The target is a HEPN AbiU2-like domain-containing protein from Pseudomonadota: MGTAREKVIDAVDVLNDIIGDLVAGTNVFREYRERYKAGTFSAEQLSAVQRMCFSHLALALCKLLEFWENYQKLVPDTFRQNLKNLNGTIRKRGAKDFRNKVAGHTWDKKLQRPLRQSEVMKMLELLLGAHADHFLNWVNDPAKNEYPNTVLSVVESLRDAIARQYEIAPTEILER

The starting design, and first lead, is a 70-residue minibinder: MSKKLTDKEIKEIIQHKFVNKDYTKEEIRELLKQLKDKDVREYLLEKLDKVTDPDDEILGIIAGFLIPPD

Predicted complex (target, then binder):
């Protein structure tokens, strides 16, 4: 009884964390691009922030894959197809490989050496696709965040649907 | 003939041009040809040839990662 309800509260909490990560990664990227244009941010600082944001977003996308693996029984039927489609896209973009080989480690155990920059760039290109802005807008587009148009819209709507279905009050999350 | 650009200066010019969407492929090509690192130069020139969208910023992002800060 308490364990079952605690698992639902955990699921909502995980979705809240993912939401925060997706918002932070896209907002920081966009803000620091504008600071660079305004001349208050150097080229080296821009590249460092971009690396940080893409690593962070890849990690957040992987958390959504893990959410499905651990909590799929809590996912309402009306969300299942869109969440499966979203997870398929996350895998096709190579987010898991990027997390494992670029964001998390300096040594690739399979290759027995560090990745070369060309190998890292290949993974970055797969993650971003042909357009960095299309990737960012697919994750979080303030003009089009209606369900199911962006990753953020799907995760927010799912969090709200689970919380409503199981009658989870915000105070139960904050006061645990 | 004139003062040569360092790879760092080339990186800064390229990133500025891509972020501001103030570039032509010909301008970027002439900058990339001046890079001293042969492997980075050839890689970026090959990617430039495949750019089809004038608003695409991804090559600028890649150049920022590949061209050394020095």
């Amino acid at each position: 009884m308490g364990t079952a309800r605690e698992k639902v509260i955990d699921a909502v909490d995980v979705l809240n964390d993912i939401i925060g990560d997706l918002v932070a990664g896209t907002n920081v990227f966009r803000e620091y691009r504008e600071r660079y244009k305004a001349g208050t941010f150097s080229a080296e600082q821009l590249s460092a922030v971009q690396r940080m944001c893409f690593s962070h977003l890849a990690l957040a996308l992987c958390k959504l894959l893990e959410f499905w693996e651990n909590y799929q029984k809590l996912v309402p039927d009306t969300f299942r197809q869109n969440l499966k489609n979203l997870n398929g896209t996350i895998r096709k973009r190579g987010a898991k490989d990027f997390r494992n080989k670029v964001a998390g480690h300096t040594w690739d155990k399979k290759l027995q050496r560090p990745l070369r920059q060309s190998e890292v760039m290949k993974m970055l290109e797969l993650l971003l696709g042909a357009h960095a802005d299309h990737f960012l807008n697919w994750v979080n587009d303030p003009a089009k965040n209606e369900y199911p148009n962006t990753v953020l819209s799907v995760v927010e709507s799912l969090r709200d649907a689970i919380a409503r279905q199981y009658e989870i009050a915000p105070t139960e999350i904050l006061e645990r | 003939m004139s003062k040569k650009l360092t790879d760092k200066e080339i990186k800064e010019i390229i990133q500025h041009k891509f972020v501001n969407k103030d570039y032509t492929k010909e301008e970027i090509r002439e900058l990339l040809k001046q890079l001293k690192d042969k492997d980075v130069r050839e890689y970026l020139l090959e990617k430039l040839d495949k750019v089809t969208d004038p608003d695409d910023e991804i090559l600028g992002i890649i150049a920022g990662f590949l061209i050394p800060p020095d």

The site is mostly helical, spanning target residues F29 to F54, F98 and Q117 to D133, with a loop at G129 to H131. All structures and outcomes here are computed predictions, untested by experiment.

## Mutant 1: Q15R

Binder Q15, in helix 1, hydrogen bonds to target S47. What happens with a longer, charged arginine?

Result: Predicted affinity is lower. The mutant cannot be placed reliably, perhaps because arginine fits poorly where a neutral amide sat.

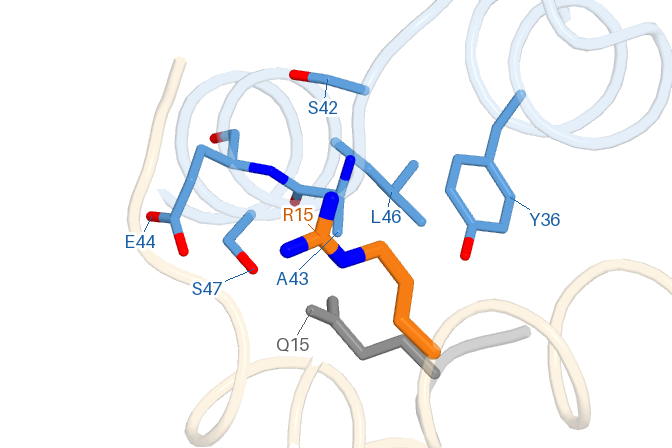
Q15R near target A43, E44 and S47, with the old side chain gray, the new one orange and target residues blue. The close-ups each come from a single predicted structure, whose polar contacts are dashed; the text goes by what most predictions agree on, which may be fewer bonds.

## Mutant 2: E57P

In helix 4, binder E57 forms a salt bridge with target R33 but lies near the like-charged D133. How does proline fare?

Result: It is predicted to bind worse, with an uncertain binding mode. Proline cannot keep the salt bridge and may disturb the helix.

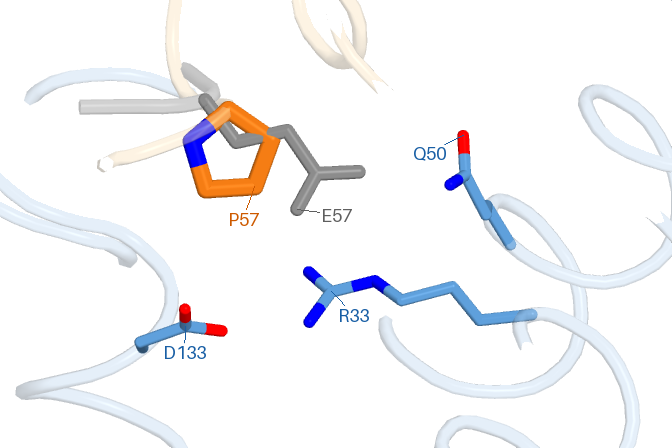
E57P with target R33, Q50 and D133.

## Mutant 3: I58Q

Binder I58, in helix 4, rests against target E125 and L128. What does a polar amide do here?

Result: A large predicted gain makes this the current lead. Q58 hydrogen bonds to the backbone of target G129, H131 and A132, and lies against H131. The loop's exposed backbone probably favors a partner that can bond to it, which isoleucine's side chain cannot.

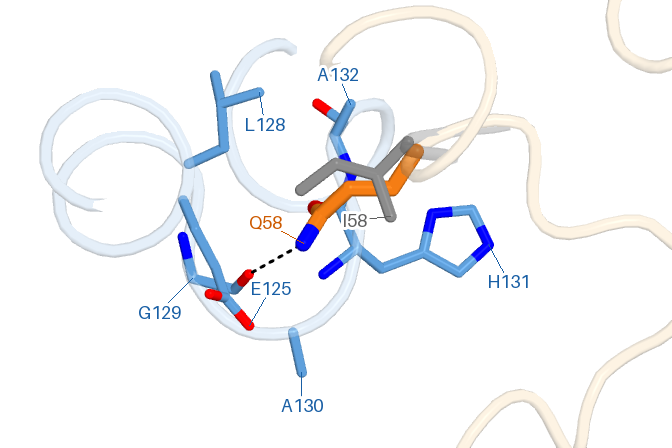
I58Q with target E125 and L128 to A132.

## Mutant 4: I67E

Binder I67, in the tail after helix 4, contacts target E44 and S47. Can glutamate take its place?

Result: Predicted affinity is much lower, and no dependable complex emerges. Repulsion from target E44 is a likely cause.

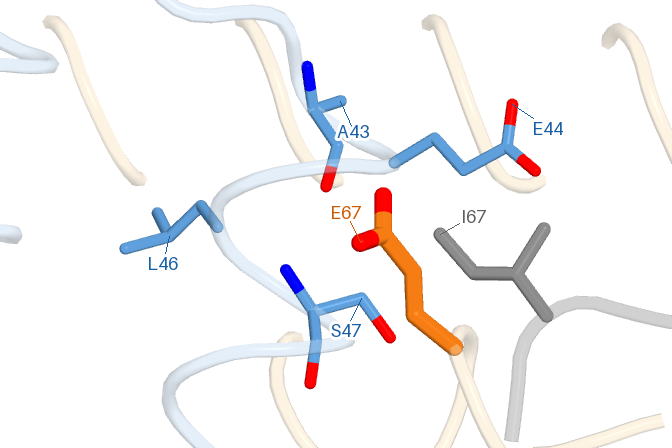
I67E with target A43, E44, L46 and S47.

## Mutant 5: F65V

Binder F65, in helix 4, nestles among target R51, F54, F98, V102, V120 and L124, while its backbone bonds to S47 and R51. What follows from shrinking it to valine?

Result: The predicted loss is large and the binder's placement uncertain. Valine probably leaves much of this largely hydrophobic pocket empty.

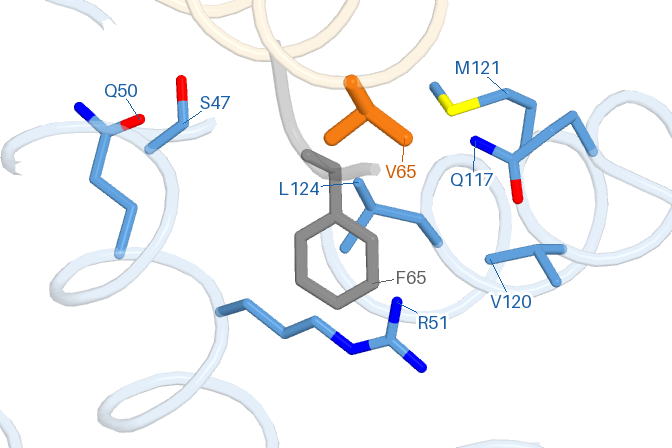
F65V near target R51, V120 and L124.

## Mutant 6: F65W

How does tryptophan, a larger aromatic, compare with binder F65 in that same pocket?

Result: It is predicted to bind much worse. W65 touches target R51, V120, M121 and L124, but loses F54, F98, V102 and both backbone hydrogen bonds. Together with valine, this suggests a pocket sized for phenylalanine.

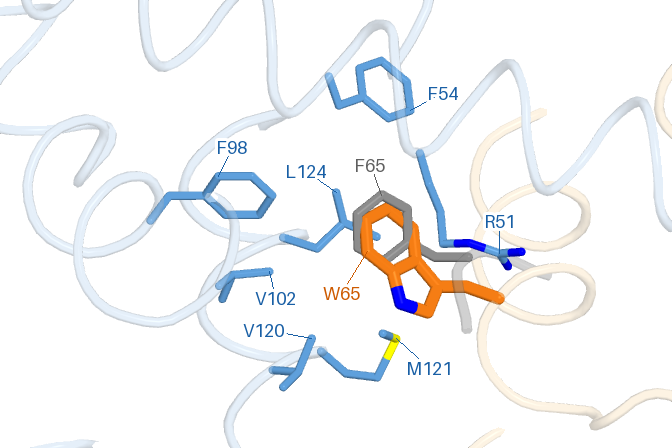
F65W near target R51, F54, F98 and L124.

## Mutant 7: H16L

Binder H16, in helix 1, both touches and hydrogen bonds to target Y36. What is the effect of leucine?

Result: Predicted affinity is lower. L16 still meets Y36 but cannot make the hydrogen bond, which probably accounts for the difference.

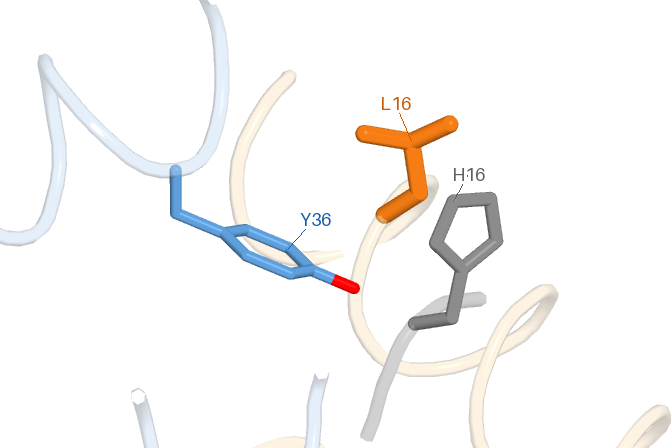
H16L with target Y36.

## Mutant 8: D53S

Binder D53, in the loop before helix 4, only grazes target H131. Does a change to serine matter?

Result: There is a large predicted loss, with no trustworthy placement. So faint a contact does not explain it; aspartate may help shape the binder's own loop.

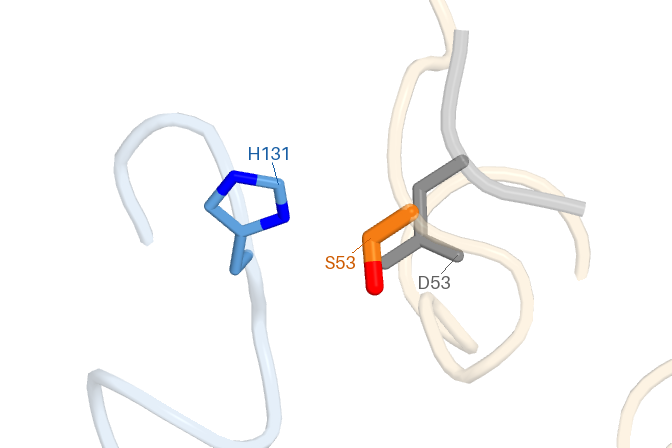
D53S with target H131.

## Mutant 9: D39S

In helix 3, binder D39 just brushes target R116 and S118. What does serine do here?

Result: The mutant is predicted to bind worse. S39 makes no lasting target contact, and binder V40 loses target S118 and M121. A weaker attraction to R116 might contribute.

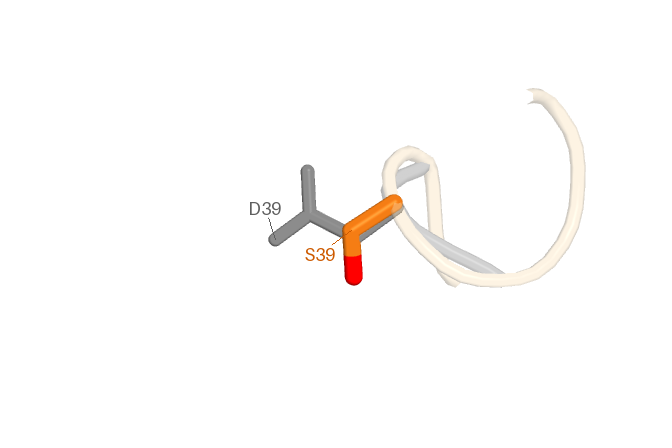
D39S, with no target residue near enough to draw.

## Mutant 10: Q58E

Binder Q58 hydrogen bonds to the backbone of target G129, H131 and A132. How does the similarly shaped glutamate compare?

Result: Predicted affinity is far lower, and the complex is poorly defined. Like isoleucine, glutamate lacks a side-chain donor for backbone carbonyls, and it also brings negative charge near target E125.

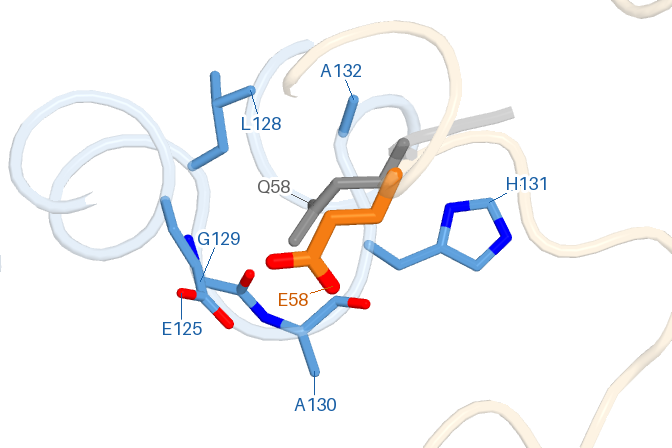
Q58E with target E125 and L128 to A132.

## Mutant 11: K47L

Binder K47, in helix 3, lies against target E125 and forms a salt bridge with it. What happens with uncharged leucine?

Result: It is predicted to bind better and becomes the current lead. L47 keeps contact with E125, while binder K50 takes over the salt bridge and binder Y43 gains a hydrogen bond to the backbone of target M121. Leucine may suit the packing role when a neighbor supplies the charge.

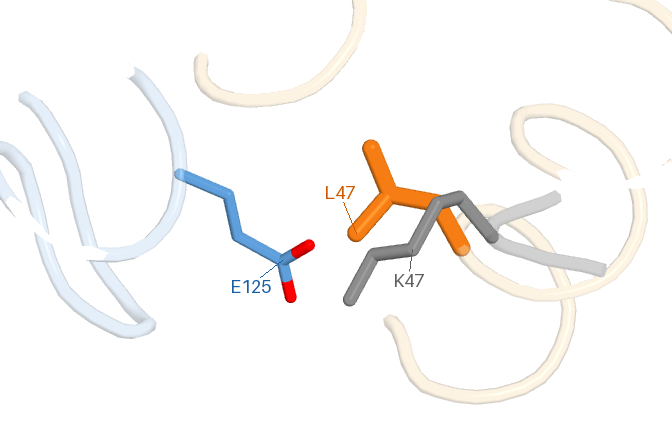
K47L with target E125.

## Mutant 12: V19I/N20M

In helix 1, binder V19 contacts target Y36 and K37, and binder N20 scarcely reaches K37. What do two larger nonpolar side chains do?

Result: Predicted affinity is higher, and both substitutions join the current lead. I19 adds contact with target R33, and M20 lies across Y36 and K37. They probably cover more of the tyrosine ring and the hydrocarbon stems of the basic residues, though neither can be credited alone.

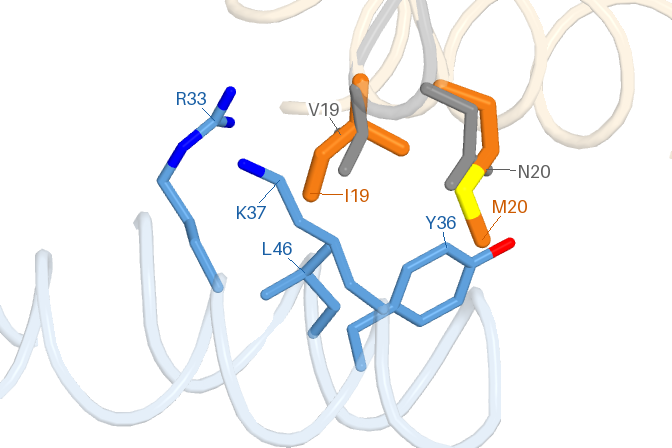
V19I/N20M with target R33, Y36, K37 and L46.

## Mutant 13: K11R

Binder K11, in helix 1, hydrogen bonds to target Q117. How does arginine compare?

Result: Predicted affinity is essentially unchanged, so the current lead keeps K11. R11 makes the same bond, suggesting that either long, basic donor serves.

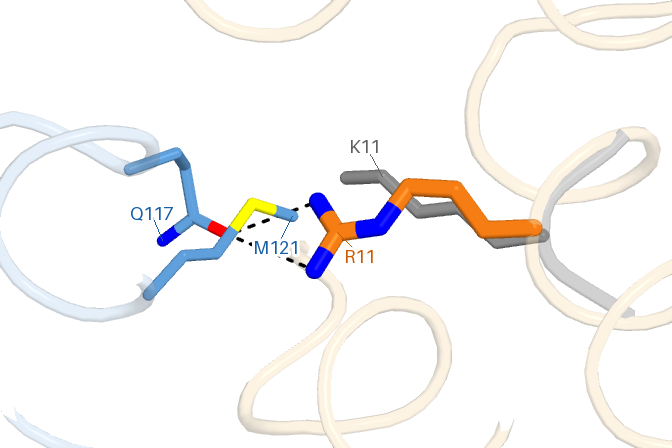
K11R with target Q117 and M121.

## Mutant 14: P68N

Binder P68, in the tail, makes only glancing contact with target E44. What comes of a more flexible asparagine?

Result: The predicted loss is large. N68 has no consistent target contact, and binder L47 and Q58 lose their packing against target E125 and A130. Local contacts offer little explanation; proline may hold the tail in shape.

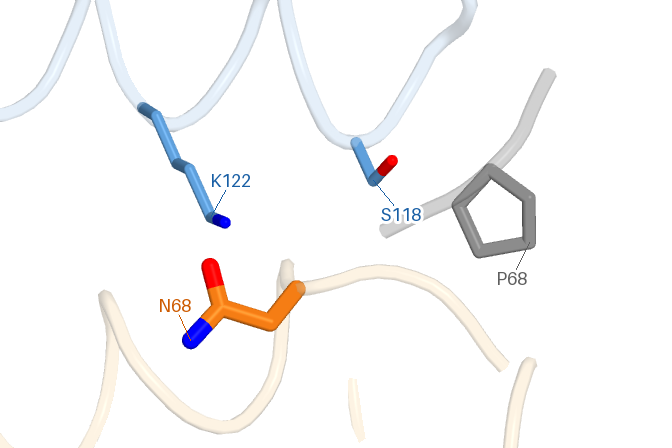
P68N with target S118 and K122.

## Mutant 15: L47W/L66A

Binder L47 rests on target E125, and binder L66, in the tail, on target Q117 and V120. What if the first grows and the second shrinks?

Result: The pair is predicted to bind far worse. W47 still contacts E125, while A66 keeps Q117 and trades V120 for M121. Crowding by tryptophan, reduced burial by alanine, or both could be responsible.

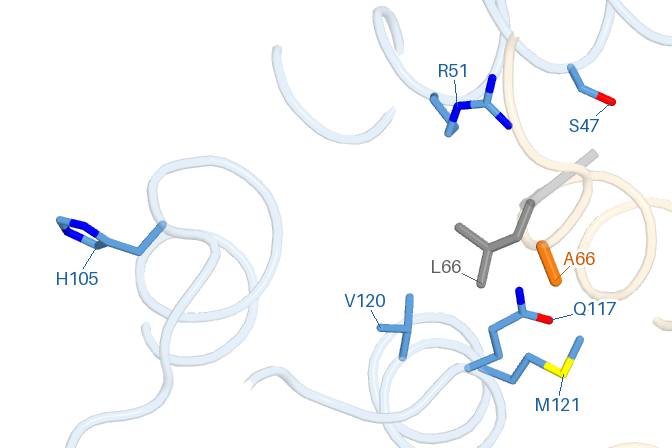
L66A near target Q117, V120 and M121.

## Mutant 16: E12Q/I62K

Binder E12, in helix 1, touches target A43 near the like-charged E44. Binder I62, in helix 4, contacts target M121, L124 and E125. How do glutamine and lysine fare together?

Result: Predicted affinity is much lower, with no reliable binding mode. Placing lysine against M121 and L124 is a plausible cause, but the two substitutions were not tested separately.

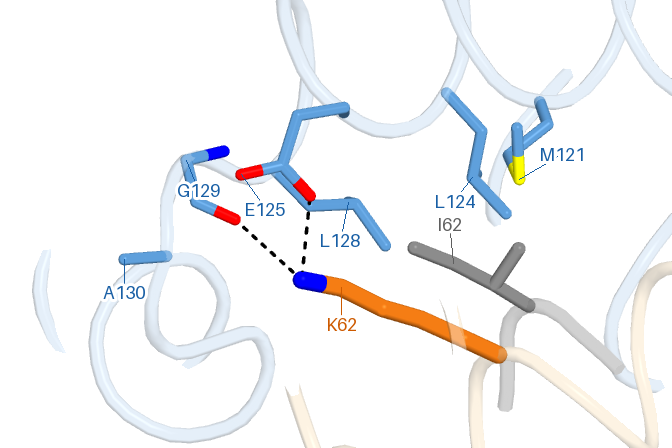
I62K near target M121, L124 and E125.

## What the predictions favor

The best design carries V19I/N20M/K47L/I58Q and is predicted to bind far better than the start, with a confidently modelled interface: MSKKLTDKEIKEIIQHKFIMKDYTKEEIRELLKQLKDKDVREYLLELLDKVTDPDDEQLGIIAGFLIPPD

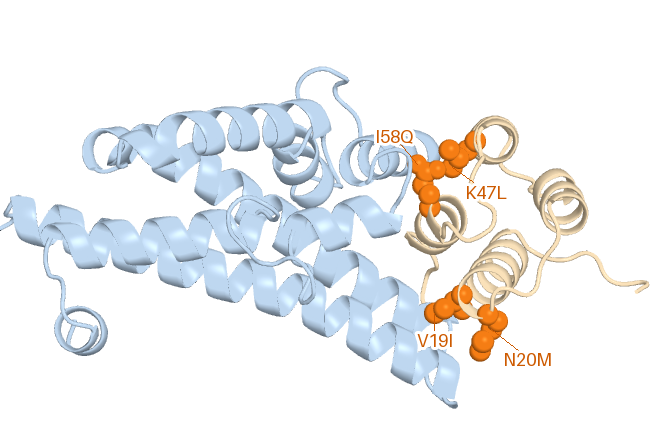
The final complex, with the target pale blue, the binder pale orange and side chains that differ from the start as orange spheres.

The predictions favor a hydrophobic center on binder helix 4. Phenylalanine at 65 fills the pocket lined by target F54, F98, V120 and L124, with binder I61, I62 and L66 packing nearby. At binder position 58, they favor glutamine, a neutral donor for the backbone around target G129.

Along binder helix 1, the preferred set is Q15, a hydrogen-bonding H16 at target Y36, and the nonpolar I19/M20 pair over target Y36 and K37. Lysine or arginine serves at binder position 11. Target E125 is well met by binder L47, Y43 and K50 together, and target R33 by binder E57.

The predictions argue against resizing binder F65, placing acids at binder positions 58 or 67, and introducing arginine at 15 or proline at 57. They also favor keeping binder D39, D53 and P68, whose replacement lowers predicted affinity although they hardly contact the target.